Engineer: The target is the MIB/HERC2 domain of the chicken E3 ubiquitin-protein ligase MIB2: LTRITLKGTFQGAKVVRGPDWEWGNQDGGEGKTGRVVDIRGWDVETGRSVASVTWSDGTTNVYRVGHKGKVDLKCTVEA

The starting binder is a nanobody, numbered sequentially: EVQLVESGGGLVQPGRSLTLSCAASGFTVSKSLMGWYRQAPGKQRELVAAILGNLLDYADSVKGRFTISRDNAKNSIYLQMNSLRPEDTALYYCAADILRNGRYDYWGQGTQVTVSS

In silico complex, binder last:
Amino acid sequence: LTRITLKGTFQGAKVVRGPDWEWGNQDGGEGKTGRVVDIRGWDVETGRSVASVTWSDGTTNVYRVGHKGKVDLKCTVEA
Amino acid sequence: EVQLVESGGGLVQPGRSLTLSCAASGFTVSKSLMGWYRQAPGKQRELVAAILGNLLDYADSVKGRFTISRDNAKNSIYLQMNSLRPEDTALYYCAADILRNGRYDYWGQGTQVTVSS
């Protein structure tokens, strides 16, 4: 499994779907952007391993940014 | 007031299925990390499955046999348990991590699942 840290992942970061994306068009399609609105851990040992993202259509879901070695999001270069 | 009420436990034969339900009140299930735990006699409580948003996690011992799900309209989570084995016998608890610290701060009373011939 790939060990991945999502550089630049923070509340407010602008993101697009990442290499491990499995969530269809929740983002509105390839290339659509969202904003990280929260980052949390899954358990006491894995802090900051999942992120909540609000997409341009206003919907919010939770995505992996290290949880179980998966990375669902990729930061865009400075919006 | 936060409440978690489990139901659906019972006595079943090996190879059969059960569905556990957990009705929550006092908070919104769809925005919380929710989990099913179980505790067999003489053993420590263990996580069986967890759900947060569309993310799911399972203990290796139940992967492929159990499915956690959520019904937002009923503010409830479920555990579909297929291909039950005697070692699945345990008291099953619904738990919520409302304080977001990974420790599951709220728990139901539990529902007993017994798998026996």

Analyst: Every structure and binding outcome here is a computational prediction, not an assay result.

Engineer: Binder L52, in CDR2, rests against target R40, W42 and V62. Does L52N do anything to binding at all?

Analyst: Yes, it weakens predicted binding, and no reliable pose emerges. A polar amide probably suits this largely hydrophobic patch poorly. The starting binder remains the parent sequence, the best so far, against which each mutant is compared.

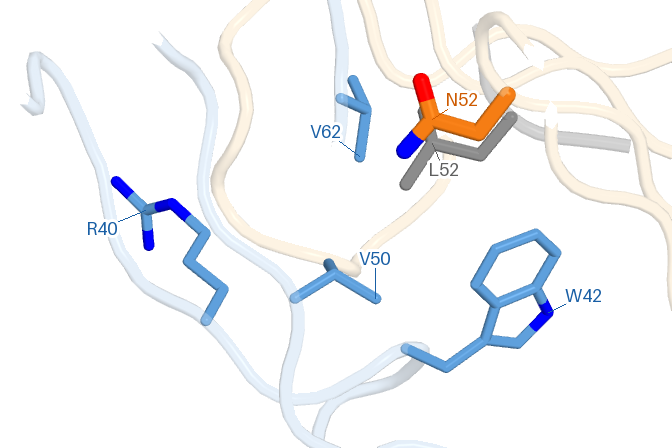
L52N is shown with the old side chain gray, the new one orange, and target R40, W42, V50 and V62 blue. Only one of the repeated predictions is pictured each time, with dashes for its possible hydrogen bonds; some don't hold up in repeat predictions, and the text doesn't count them.

Engineer: Binder N101, in CDR3, grazes target V44. Does L52F+N101D weaken or strengthen association?

Analyst: It slightly strengthens predicted association and becomes the parent sequence. F52 keeps leucine's contacts and adds target V50, while D101 skims target D43 and V44. Binder N54 and D97 gain hydrogen bonds to target N61 and R40, respectively. The aromatic ring may fill the patch better, but neither replacement is tested alone.

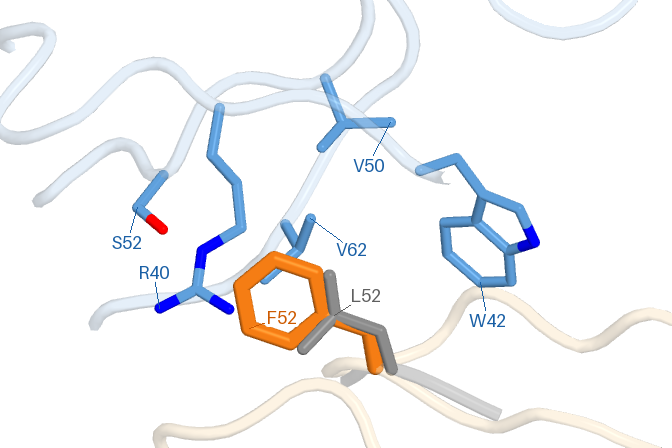
L52F is shown with target R40, W42, V50, S52 and V62.

Engineer: In CDR2, binder N54 touches target W23 and hydrogen-bonds to N61. Binder D57 hydrogen-bonds to target W42 and forms a salt bridge with K68. With N54S+D57M, would binding get stronger?

Analyst: No, it is predicted to weaken greatly, leaving no dependable pose. Losing those polar contacts is a plausible cause, though either replacement could be responsible.

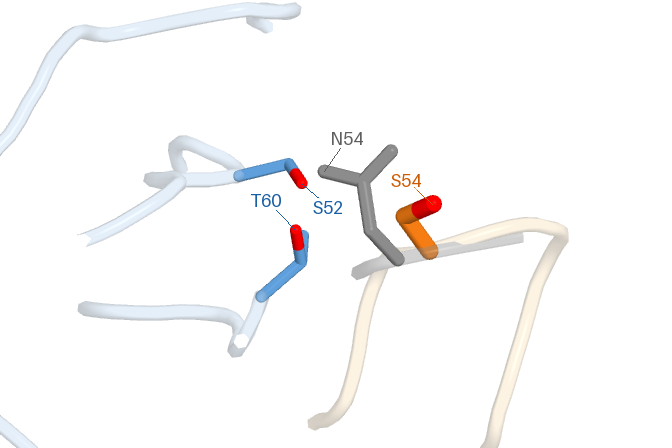
N54S is shown with target S52 and T60, the old binder overlaid on the new pose.

Engineer: Binder D97, in CDR3, pairs with target R40, much as binder D57 pairs with target K68. Does D57I+D97E disrupt association?

Analyst: Yes, modelled association is severely disrupted, and the pose is uncertain. Isoleucine cannot form a salt bridge, and the longer glutamate may misplace its charge, but their effects cannot be separated.

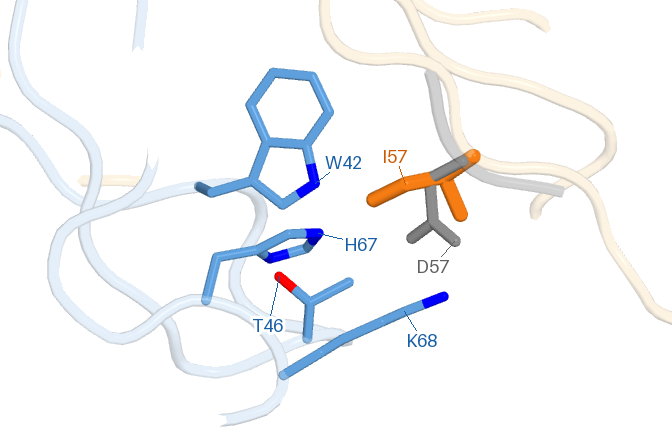
D57I is shown with target W42, T46, H67 and K68.

Engineer: Back at binder N54, beside target W23 and N61, tell me what N54Q does to affinity.

Analyst: It raises predicted affinity and joins the parent sequence. Q54 still touches both residues and now hydrogen-bonds to target Q26 and the V62 backbone, though hydrogen bonds to N61, and between binder D97 and target R40, drop out. The extra methylene probably lets the amide reach new partners.

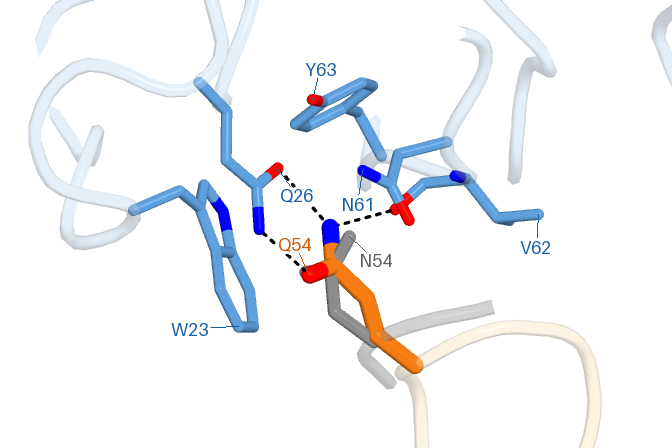
N54Q is shown with target W23, Q26, N61, V62 and Y63.

Engineer: Binder G102, in CDR3, only brushes target D43 and V44. Would you expect G102M to loosen the binder's hold?

Analyst: Yes, the predicted hold loosens. Methionine lies along the target loop from G41 to V44, but binder R103 loses contact with V44. The added bulk may displace its neighbor.

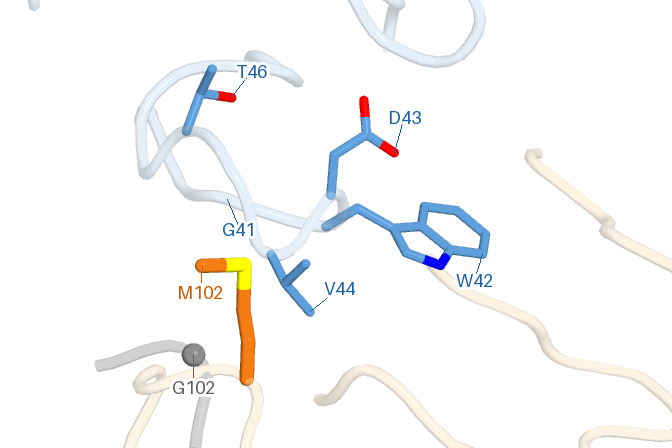
G102M is shown with target G41, W42, D43, V44 and T46.

Engineer: Binder Y104, also in CDR3, has no lasting contact with the target. Does Y104L affect binding at all?

Analyst: Yes, it weakens computed binding. L104 grazes target D43, and binder Y37 and D97 gain hydrogen bonds to target D43 and R40. However, binder L55 loses target V50, and binder R103 loses target V44. The tyrosine may help shape CDR3.

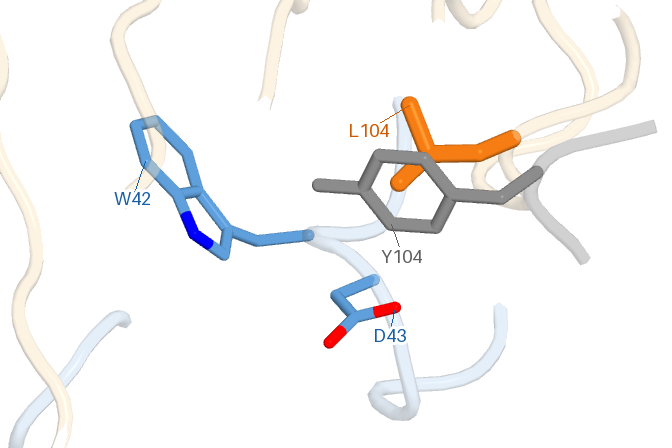
Y104L is shown with target W42 and D43.

Engineer: Binder D57 currently leans on target W42 and pairs with K68. Does D57W weaken or strengthen association?

Analyst: It greatly weakens predicted association, with no trustworthy pose. Lost charge or excess bulk could explain that.

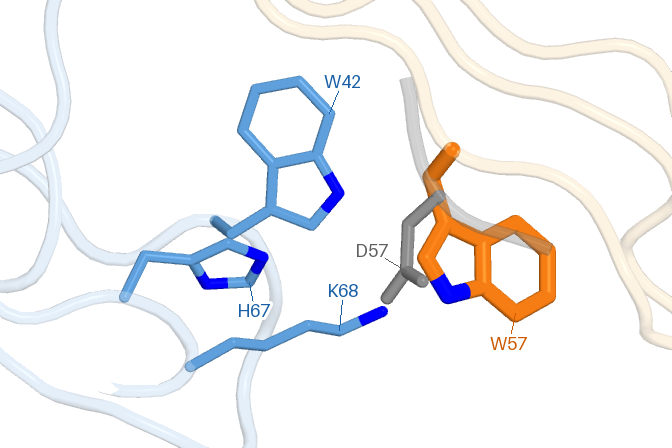
D57W is shown with target W42, H67 and K68.

Engineer: If that same aspartate became glutamine, D57Q, would binding get stronger?

Analyst: No, predicted binding weakens sharply, again without a settled pose. Even a polar side chain of moderate size fails to substitute, suggesting that the negative charge facing target K68 matters.

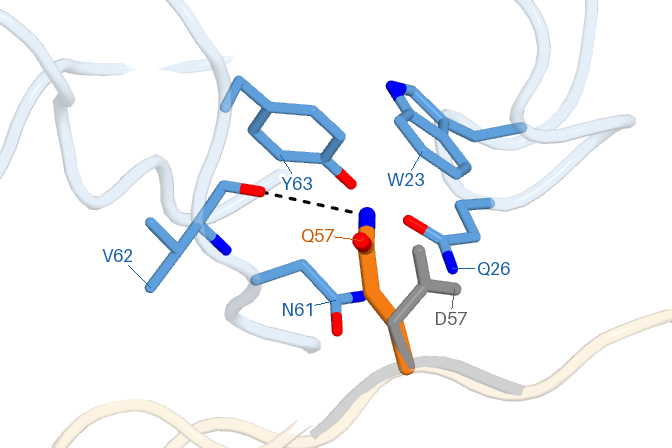
D57Q is shown with target W23, Q26, N61, V62 and Y63, the old binder overlaid on the new pose.

Engineer: Binder L33, in CDR1, sits against target R40 and W42. Does L33S disrupt association?

Analyst: Yes, modelled association weakens. Serine hydrogen-bonds to W42, but binder A50 loses that tryptophan, binder D97 loses its salt bridge, and binder R103 leaves target V44. Binder D57 also approaches the like-charged target D43. Leucine's nonpolar bulk probably helps seat the interface.

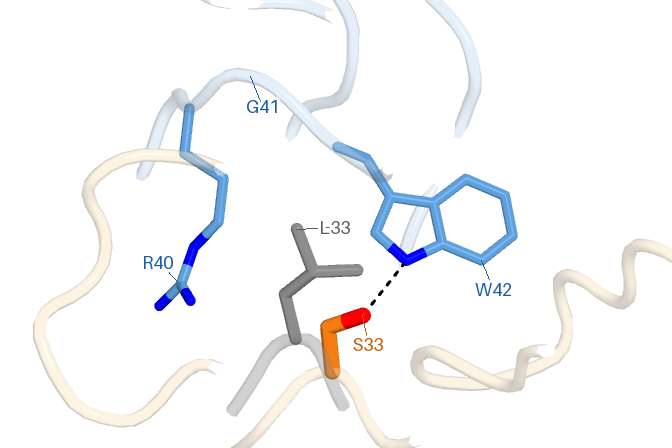
L33S is shown with target R40, G41 and W42.

Engineer: Binder L55, in CDR2, nestles among target W23, W42, V50, V62 and R64. Tell me what L55V does to affinity.

Analyst: It lowers predicted affinity. Valine no longer touches W23 or V50, and binder R103 loses target V44, although binder D57 picks up target H67. Valine seems too short to span this surface.

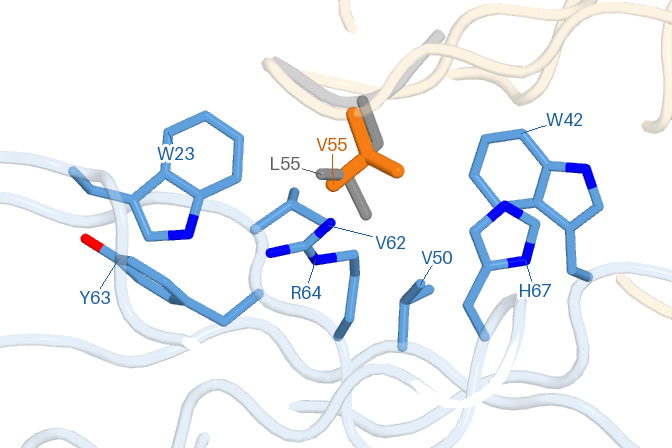
L55V is shown with target W23, W42, V50, V62, R64 and H67.

Engineer: Binder G102 lightly touches target D43 and V44, while binder Y104 has no steady target partner. Would you expect G102L+Y104W to loosen the hold?

Analyst: Yes, the computed hold loosens drastically, and no clear pose remains. That fits a need for a small residue at 102, though the tryptophan may contribute.

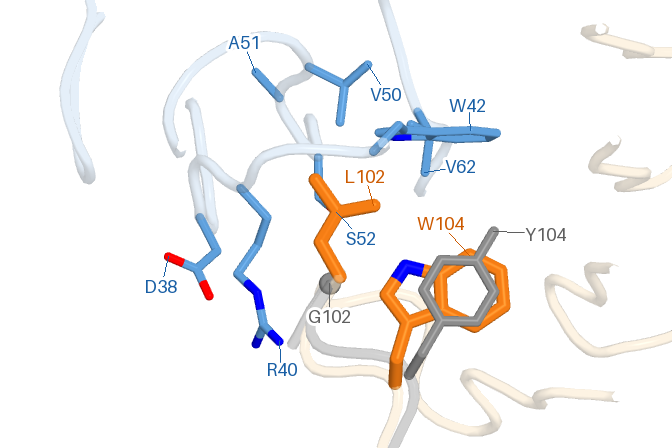
G102L+Y104W is shown with target D38, R40, W42, V50 and V62, the old binder overlaid on the new pose.

Engineer: Binder R100, in CDR3, forms a salt bridge with target D38 and lies near target R40. Does R100G do anything to binding?

Analyst: Yes, it strengthens predicted binding and enters the parent sequence. The G100 backbone hydrogen-bonds to that of target G41, and binder I98 gains a backbone hydrogen bond to target R40. Relieving charge repulsion and letting the loop settle closer probably outweigh the salt bridges lost at binder positions 100 and 97.

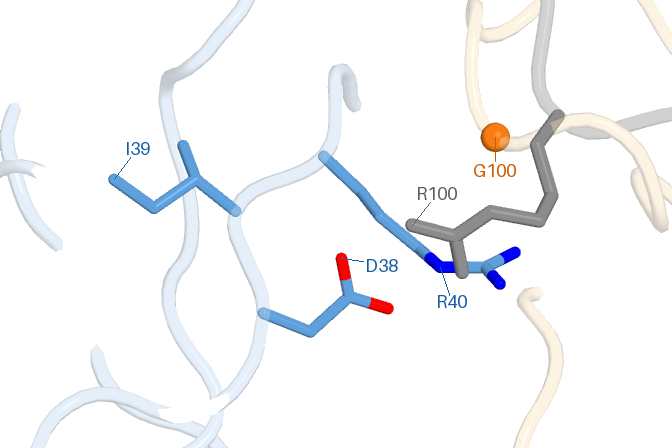
R100G is shown with target D38, I39 and R40.

Engineer: Binder K31, in CDR1, just reaches target R40. Binder Q54 touches target W23 and hydrogen-bonds to Q26, N61 and V62. Does K31S+Q54P weaken or strengthen association?

Analyst: It greatly weakens modelled association, leaving the pose unresolved. Proline removes the amide side chain and constrains the backbone, a likely cause, though K31S is not ruled out.

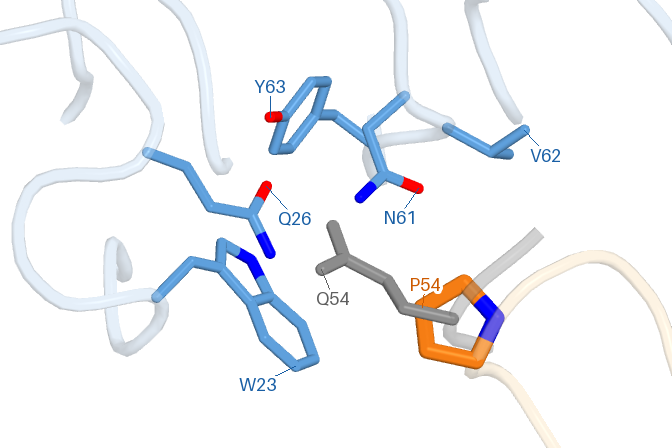
Q54P is shown with target W23, Q26, N61, V62 and Y63.

Engineer: Binder S32, in CDR1, makes no consistent target contact. With S32N, would binding get stronger?

Analyst: Yes, it is predicted to get slightly stronger, so this mutant becomes the parent sequence. N32 hydrogen-bonds to target R40, probably because asparagine reaches farther than serine.

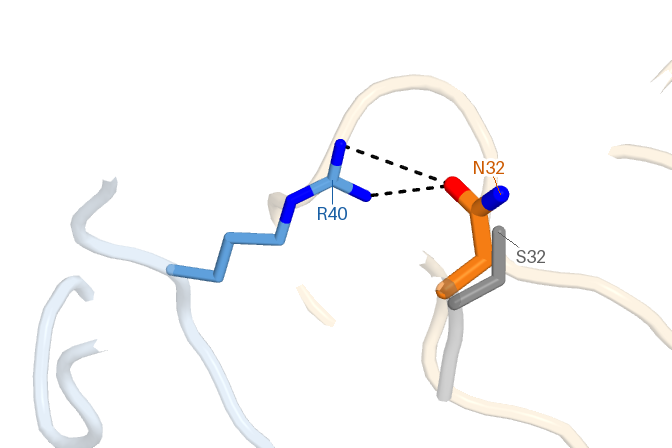
S32N is shown with target R40.

Engineer: Binder I98, in CDR3, has that backbone hydrogen bond to target R40. Does I98V disrupt association?

Analyst: No, predicted association is about the same, and the parent sequence keeps isoleucine. Valine retains the bond, presumably because it depends little on the side chain.

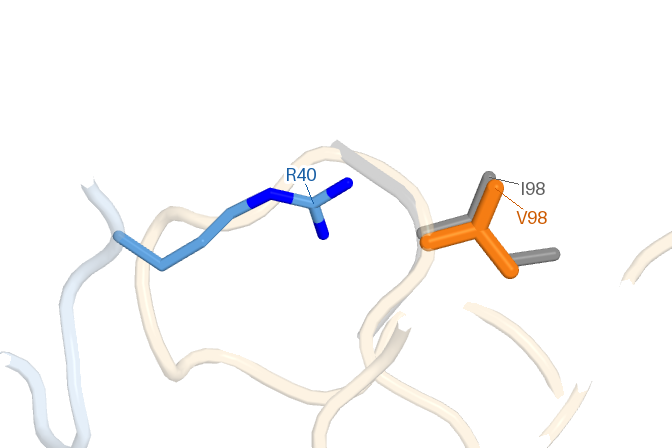
I98V is shown with target R40.

Engineer: Which design is best overall?

Analyst: The one carrying S32N+L52F+N54Q+R100G+N101D, with a confidently modelled interface and far better predicted binding than the start: EVQLVESGGGLVQPGRSLTLSCAASGFTVSKNLMGWYRQAPGKQRELVAAIFGQLLDYADSVKGRFTISRDNAKNSIYLQMNSLRPEDTALYYCAADILGDGRYDYWGQGTQVTVSS

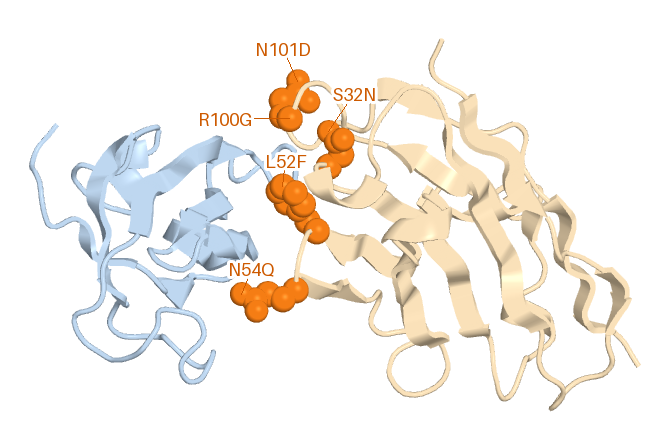
The final complex is shown with the target pale blue, the binder pale orange, and side chains that differ from the start as orange spheres.

Engineer: What does this target want from a binder?

Analyst: The predictions favor nonpolar side chains around target W42, supplied by binder L33, A50, F52 and L55. Beside them, they favor a long amide at binder 54, reaching target Q26, N61 and V62, and aspartate at binder 57, facing target K68. Target R40 and G41 take hydrogen bonds from binder N32 and the CDR3 backbone, with glycine preferred over arginine at binder 100.

In the binder, the predictions argue against small polar residues at 33 or 52, a shorter side chain at 55, bulk at 102, leucine in place of Y104, and especially losing the negative charge at 57.